# Side-chain requirements of a minibinder against a DUF4258 protein

The target is a DUF4258 domain-containing protein from Actinomycetes.

Target sequence: MRIRVTRSARKYRIGNGHIIAALVSADAPIIDGDARTYVGVDDRGVALEIVVVPDDRRPGGWAVIHAMPTSYRIRSVGGEHREG

Starting minibinder sequence: SYAGSLERARRAVREFLRRPITDDDRRQARRLRRRMEAAARSPDGEQLFYDVADGFFDLAEATDDERGENVLNRIHDDLLDYAYYLRELAAAQ

Predicted structure:
């Protein structure tokens, strides 16, 4: 799998090597049209949410357009009151 | 280590400049190197390193040299690690 990390994936300042490590460790993606969403643990132990789309520069390759620590996802409606 | 990542970035910049790159790529890499060294002298260097890392990322996206692109992405990653080091160092004060 050929991976290119794009400008849009820089928002949370995740290094490209950490993104690749998380993709290697990730389970099967959630597929939505051309986009694939992976959740994996990087080489630091940080869980990342990563979205890839087909790379417009390389047929058969993928472009990372989003990379974010999963801890930044705060909109859980399940509330974490059951964490106890 | 994060403390050593600036020197790794410096080495990688020299590596990129030795490649058979276009005049435009060479000129932009030299400009980014000057900004990187200015950031290293700044008391507010963390944000300057983010800006320089963005520049190397943009050059990596623009270049047609696949192996040069990998070198530029290493520079980007090392500068982010160094910015993180500066943040951690400041937080320890």
């Amino acid at each position: 799998m050929r991976i290119r990390v794009t400008r849009s994936a820089r928002k949370y300042r995740i290094g490209n090597g950490h993104i690749i490590a998380a993709l290697v460790s990730a389970d099967a993606p959630i597929i939505d049209g051309d986009a694939r969403t992976y959740v994996g643990v990087d080489d630091r132990g940080v869980a990342l949410e990563i979205v890839v789309v087909p790379d417009d520069r390389r047929p058969g390759g993928w472009a990372v357009i989003h990379a974010m620590p999963t801890s930044y996802r705060i909109r859980s409606v399940g509330g974490e009151h059951r964490e106890g | 280590s994060y403390a050593g990542s600036l020197e790794r970035a410096r080495r990688a910049v020299r590596e990129f400049l030795r490649r058979p790159i276009t005049d435009d790529d060479r000129r932009q890499a030299r400009r980014l190197r000057r900004r990187m060294e200015a950031a290293a002298r700044s008391p507010d260097g963390e944000q300057l390193f983010y800006d320089v890392a963005d520049g190397f990322f943009d050059l990596a996206e623009a270049t047609d040299d696949e192996r040069g692109e990998n070198v530029l992405n290493r520079i980007h990653d090392d500068l982010l690690d160094y910015a993180y080091y500066l943040r951690e160092l400041a937080a320890a004060q």

All structures here are computed models, and the effects on binding are estimates that no experiment has tested.

## Helices 3 and 4 around target Arg13

The first variant carries Tyr50Phe, in binder helix 3, where the tyrosine lies against target Arg13. The predicted effect on binding is favorable, and this variant becomes the template, the design on which further substitutions are made. Phe50 still rests on Arg13, and binder Tyr84 gains a hydrogen bond to the backbone of target Tyr12. The ring appears sufficient for packing against the arginine, although the contacts do not explain how removing the hydroxyl helps Tyr84.

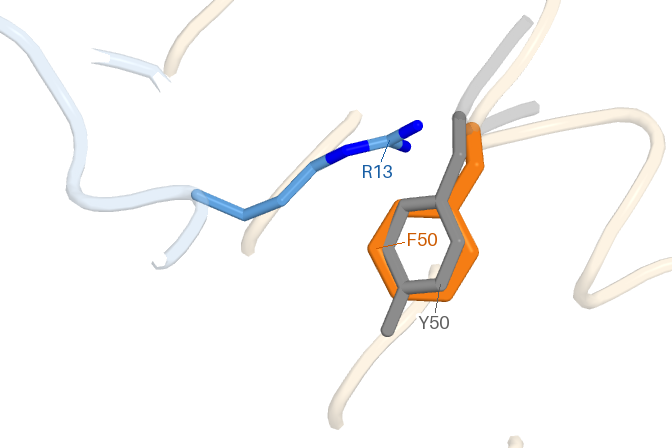
Tyr50Phe beside target Arg13, with the old side chain in gray, the new one in orange and the target in blue. Here and below, any dashes link polar atoms that lie close in one sampled model; some don't hold up in repeat predictions, and the text doesn't count them.

Glu61Asp shortens a helix 3 residue that forms salt bridges with target Arg4 and Arg57, while Leu80Val shortens a helix 4 residue that touches target Arg13. Together the substitutions compromise predicted affinity, and neither is kept. Asp61 pairs only with Arg57, and Val80 still meets Arg13. The shorter acid probably cannot reach Arg4, but poorer packing by valine may also contribute.

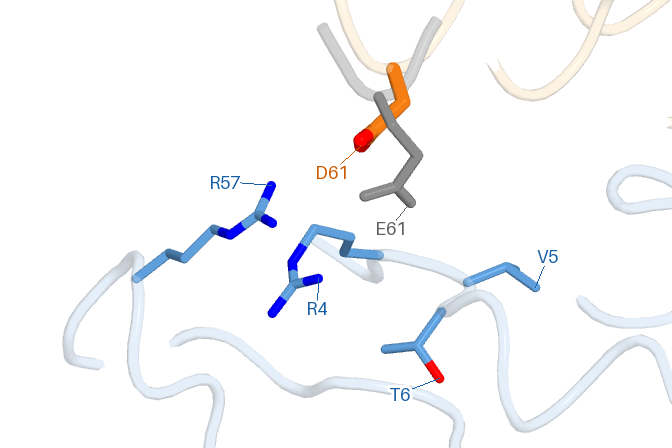
Glu61Asp with target Arg4, Val5, Thr6 and Arg57.

Phe50Tyr restores the hydroxyl beside target Arg13 and comes with Asp77Asn in helix 4. Binder Asp77 sits against target Gly15 and Asn16 and hydrogen-bonds to the backbone of Asn16 and Gly17. According to the prediction, this variant binds far worse than the template, and it cannot be placed reliably on the target. Those backbone groups begin a target helix, where exposed NH groups generally favor a carboxylate, so losing the charge may add to the cost of reverting position 50.

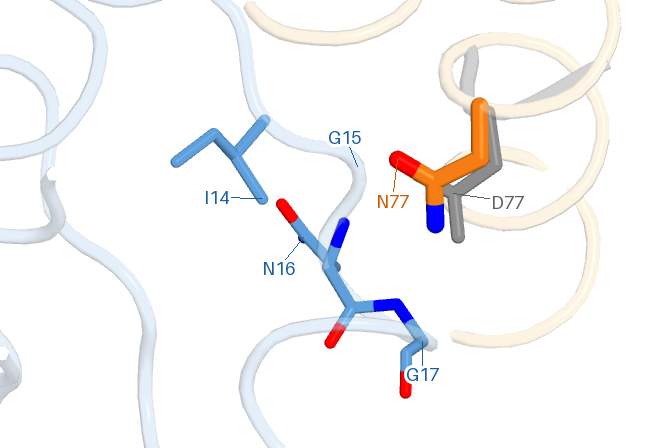
Asp77Asn, laid onto the template's pose, with target Ile14, Gly15, Asn16 and Gly17.

## Contacts with target Asn16 and Arg2

Tyr2Phe alters a binder loop residue that grazes target Arg44, and Asn73Asp alters a helix 4 residue that hydrogen-bonds to target Asn16. The computed effect is unfavorable for binding, and the model settles on no dependable arrangement. Aspartate lacks the amide's hydrogen-bond donor and adds a charge one turn from binder Asp77, either of which could matter, though the pair does not isolate it.

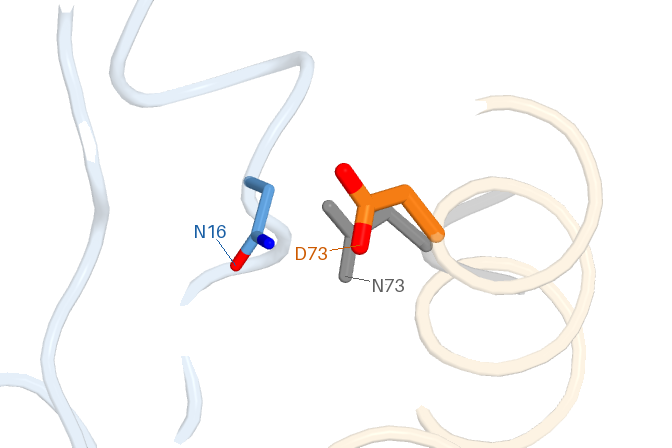
Asn73Asp beside target Asn16.

The next variant combines Phe50Ile, at the ring that meets target Arg13, with Glu66Tyr, at a helix 4 acid paired with target Arg2. These substitutions severely compromise modeled affinity. Without a trustworthy complex, the loss could reflect the missing flat ring, the missing charge or both.

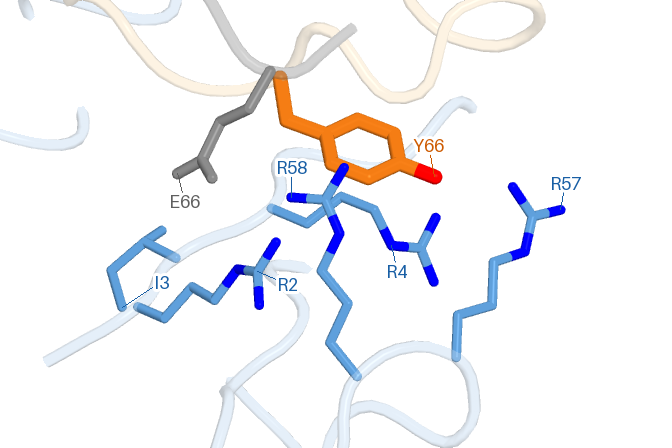
Glu66Tyr, superposed on the template's pose, with target Arg2, Ile3, Arg4, Arg57 and Arg58.

Phe50Arg and Glu66Gln change the same binder partners of target Arg13 and Arg2. The variant is predicted to bind far worse than the template, and its position on the target is uncertain. Arg50 would plausibly repel Arg13, and glutamine cannot form a salt bridge, but their contributions cannot be separated.

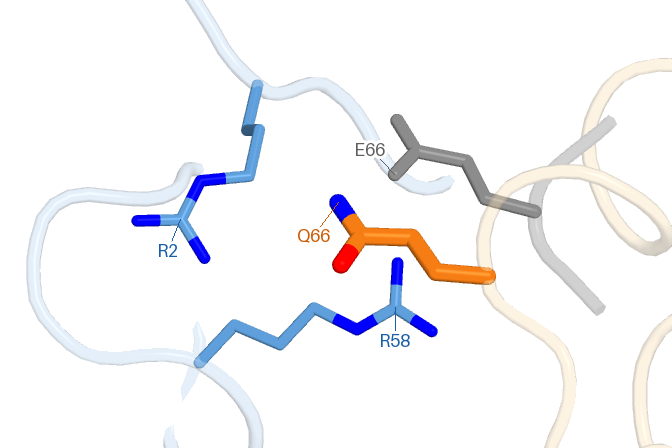
Glu66Gln with target Arg2 and Arg58.

## Helix 3 against target Val5 to Arg10

Phe57Tyr adds a hydroxyl to a binder ring nestled against target Val5, Thr6, Arg7 and Arg10. The expected effect on binding is unfavorable, so the template keeps Phe57. Tyr57 still contacts Arg7 and Arg10 and now hydrogen-bonds to the backbone of Val5 and Arg7. However, binder Glu61 loses its salt bridge to target Arg4, and binder Asn73 its hydrogen bond to target Asn16. In these surroundings, accommodating the hydroxyl seems to cost more elsewhere than it gains locally.

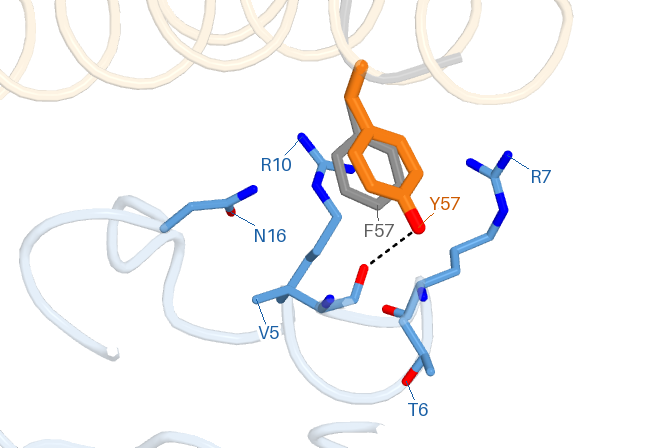
Phe57Tyr among target Val5, Thr6, Arg7, Arg10 and Asn16.

## The face of helix 4, and a site on helix 2

Asp77Arg replaces the acid bound to the backbone of target Asn16 and Gly17. It is paired with Tyr84Trp, at a residue that leans on target Arg13 and hydrogen-bonds to the backbone of target Tyr12. The substitutions sharply reduce predicted affinity and leave no credible bound arrangement. A long cation is probably ill suited to backbone NH groups, and tryptophan lacks the tyrosine hydroxyl.

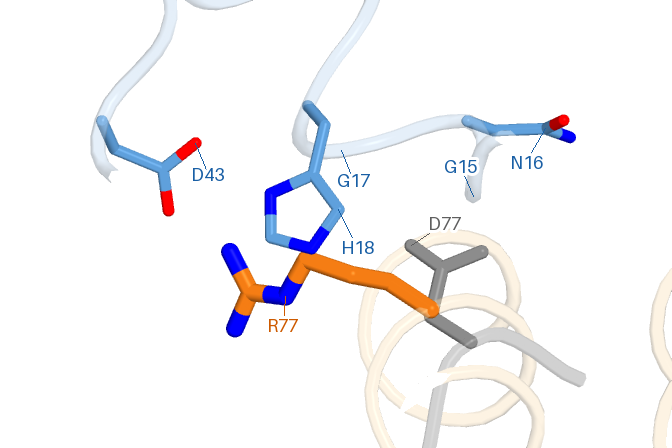
Asp77Arg with target Gly15, Asn16, Gly17, His18 and Asp43.

Glu69Leu and Leu80Pro change, respectively, a salt-bridge partner of target Arg58 and a packing partner of target Arg13. In the prediction, this variant binds far worse than the template, and its contacts cannot be assigned. Proline may distort helix 4, since it cannot donate a backbone hydrogen bond, while Leu69 gives up a complementary charge.

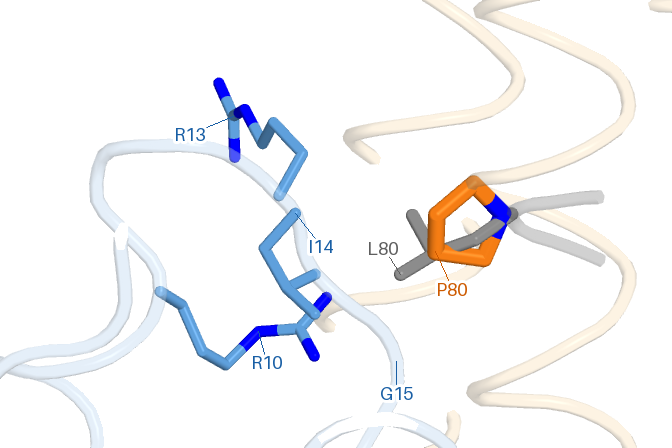
Leu80Pro with target Arg10, Arg13, Ile14 and Gly15.

Asn73His and Leu80Trp introduce rings where the binder hydrogen-bonds to target Asn16 and presses on target Arg13. The modeled effect is strongly unfavorable for binding. No reliable complex emerges, so crowding by one or both larger side chains is only a plausible explanation.

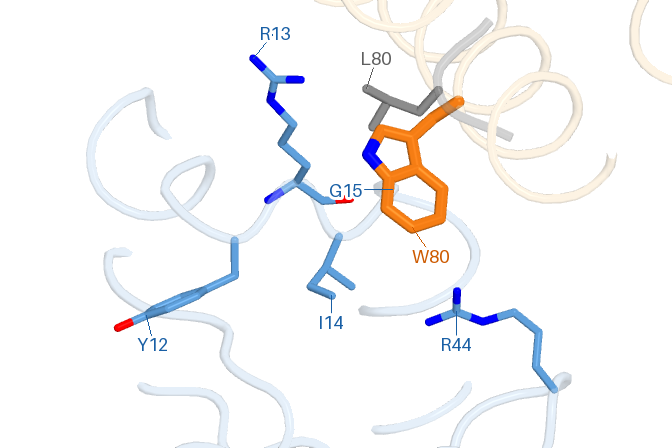
Leu80Trp with target Tyr12, Arg13, Ile14, Gly15 and Arg44.

Arg30Glu reverses a charge in binder helix 2, at a position with no lasting target contact. The substitution leaves predicted affinity about the same and is not carried forward. Glu30 also stays clear of the target, which suggests that added negative charge does little away from the interface.

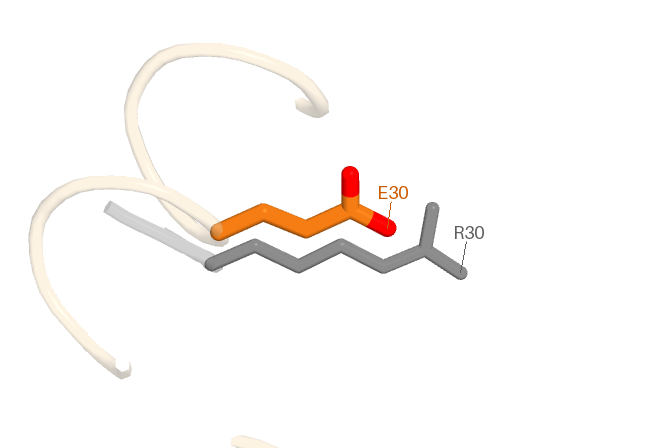
Arg30Glu, with no target residue near enough to be drawn.

Asp77Asn is now made alone, exchanging acid for amide against target Gly15, Asn16 and Gly17. The variant is computed to bind far worse than the template and has no well-defined placement. Because asparagine is nearly the same size as aspartate, the result points to the carboxylate itself, which probably caps the start of the target helix.

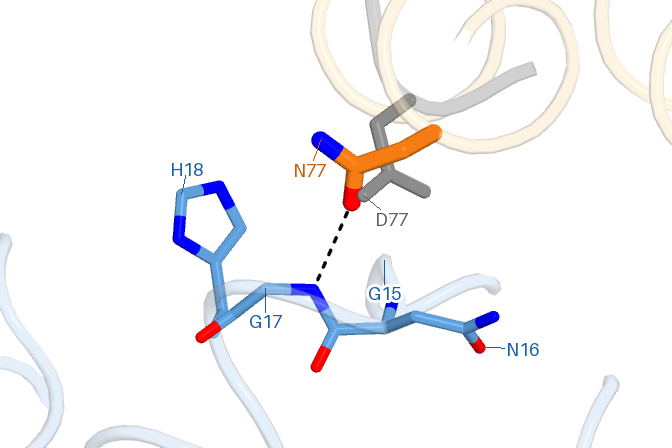
Asp77Asn with target Gly15, Asn16, Gly17 and His18.

Asp81Pro changes a helix 4 residue that only brushes target His18, and Tyr84Ile replaces the ring that engages target Tyr12 and Arg13. The predicted effect on binding is highly unfavorable, and the bound geometry is unresolved. Proline may disrupt the helix even from a marginal position, and isoleucine offers neither a ring nor a hydroxyl.

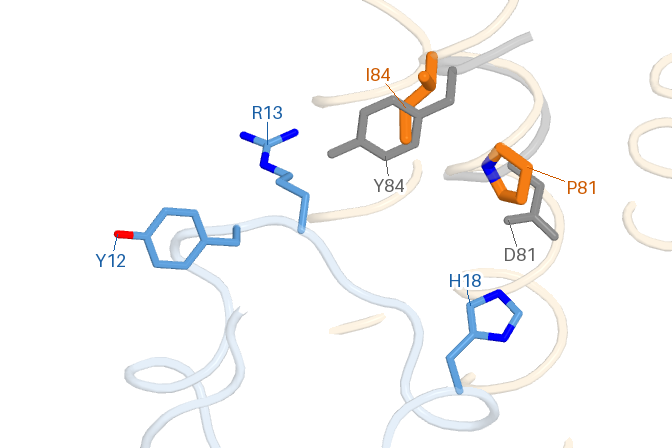
Tyr84Ile and Asp81Pro, laid onto the template's pose, with target Tyr12, Arg13 and His18.

## The surface around target Arg10 and Asn16

Phe57Tyr is next combined with His76Gly. In the template, Phe57 lies against target Val5, Thr6, Arg7 and Arg10, while His76 in helix 4 lightly touches target Arg10, Gly15 and Asn16. The substitutions greatly boost predicted affinity, and both join Phe50 in the template.

Tyr57 now rests on target Arg10 and Asn16, Gly76 makes no persistent contact, and binder Asn73 gains packing against Asn16. Since Phe57Tyr alone is predicted to weaken binding, removing the histidine probably opens room for the tyrosine to settle differently. His76Gly is not examined alone, so it may also bring a benefit of its own.

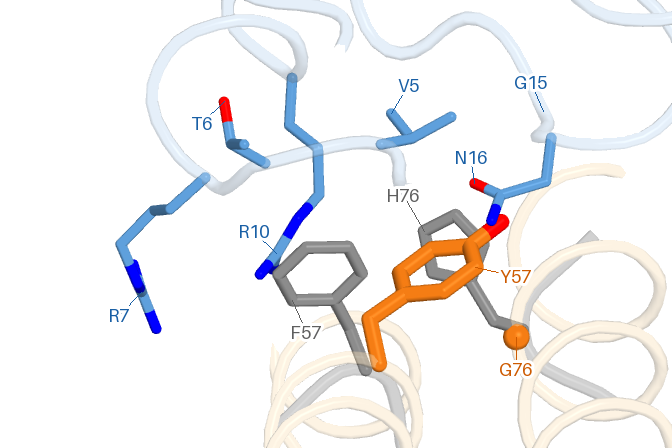
Phe57Tyr and His76Gly with target Val5, Thr6, Arg7, Arg10, Gly15 and Asn16.

Glu66Gln and Asp77Asn neutralize two acids of the new template. Glu66 no longer has a steady target partner, whereas Asp77 still holds the backbone of target Asn16 and Gly17. According to the prediction, the variant binds far worse than the template, with no convincing placement. Asp77Asn is the likelier cause, given its effect alone on the earlier template.

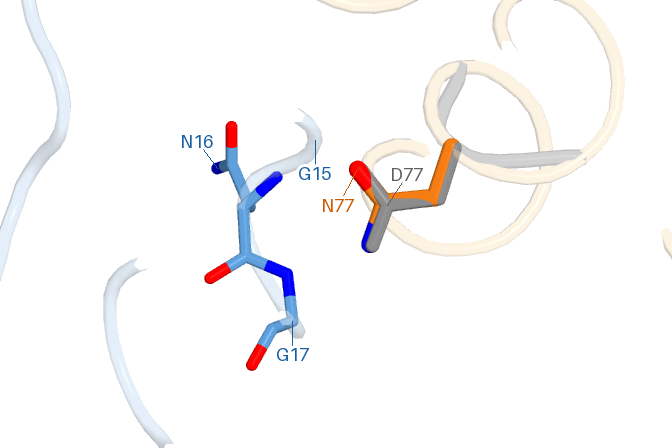
Asp77Asn, superposed on the template's pose, with target Gly15, Asn16 and Gly17.

## Acidic residues of helices 2 and 3

Asp54Trp replaces the helix 3 acid that bridges target Arg10 and Arg13. The computed effect is strongly unfavorable for binding. Trp54 lies against both arginines and binder Glu61 gains packing with target Arg4, but the salt bridges at position 54 are gone. Binder Leu80 leaves Arg13, binder Tyr84 loses its hydrogen bonds to the backbone of target Tyr12 and Arg13, and binder Arg87 comes close to the like-charged Arg13. The bulky ring apparently cannot replace the charge and unsettles the neighboring contacts.

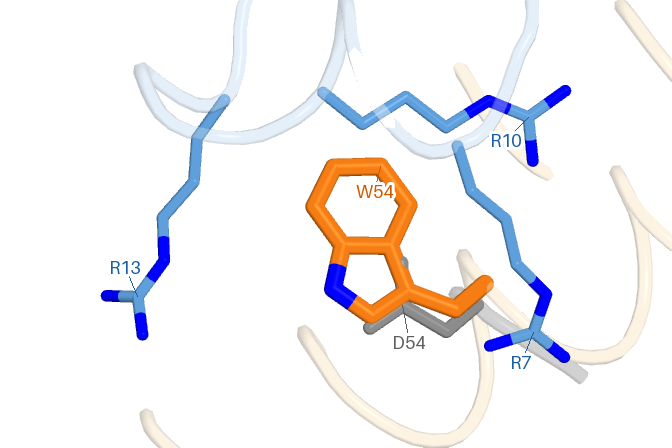
Asp54Trp with target Arg7, Arg10 and Arg13.

Asp24Ser in helix 2 and Asp51Gln in helix 3 alter binder residues that have no regular contact with the target. The substitutions essentially spare predicted affinity, and the template is unchanged. Neither new side chain engages the target. Binder Asp54 loses its salt bridge to target Arg10, and the contacts do not explain why this costs so little.

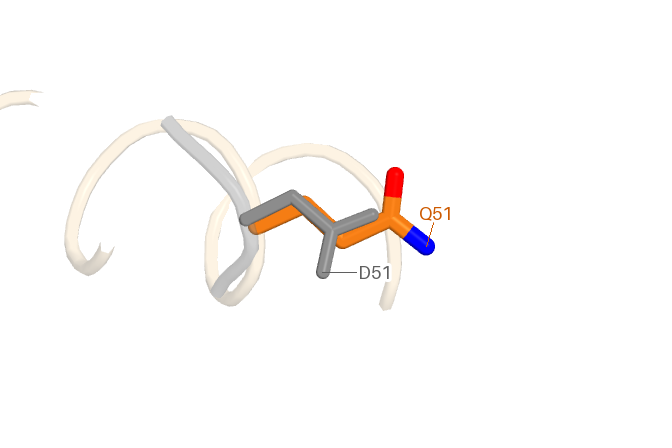
Asp51Gln, with no target residue close enough to be shown.

## The interface as a whole

The best design overall carries Tyr50Phe, Phe57Tyr and His76Gly. It is predicted to bind far better than the starting design, and its interface is modeled with confidence.

Final sequence: SYAGSLERARRAVREFLRRPITDDDRRQARRLRRRMEAAARSPDGEQLFFDVADGFYDLAEATDDERGENVLNRIGDDLLDYAYYLRELAAAQ

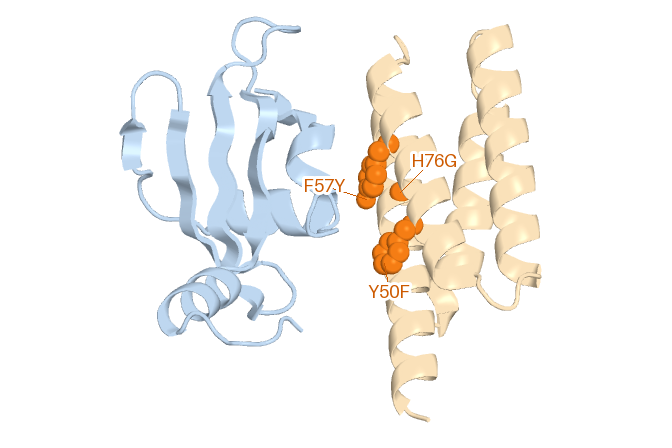
The final complex, with the target in pale blue, the binder in pale orange and the side chains that differ from the start as orange spheres.

The predictions favor a binder whose helices 3 and 4 present well-placed acids. The clearest preferences are for Asp77, at the backbone of target Asn16 and Gly17, and Asp54, between target Arg10 and Arg13. Further salt bridges join binder Asp58 to target Arg7 and Arg10, binder Glu61 to target Arg4, and binder Glu69 to target Arg2 and Arg58, although none of these acids is varied alone.

Around target Arg13, the models favor packing by binder Phe50, Leu80 and Tyr84, the last also hydrogen-bonding to the target backbone. Near target Asn16, they favor the amide of binder Asn73, and tyrosine at position 57 when accompanied by glycine at 76. They argue against neutralizing Asp77, placing a bulky ring at 54, or introducing Tyr57 while His76 remains. Less directly, because the evidence comes from paired substitutions, they also disfavor prolines in helix 4, a nonaromatic residue at 50, a shorter acid at 61, and replacement of Asn73, Leu80 or Tyr84.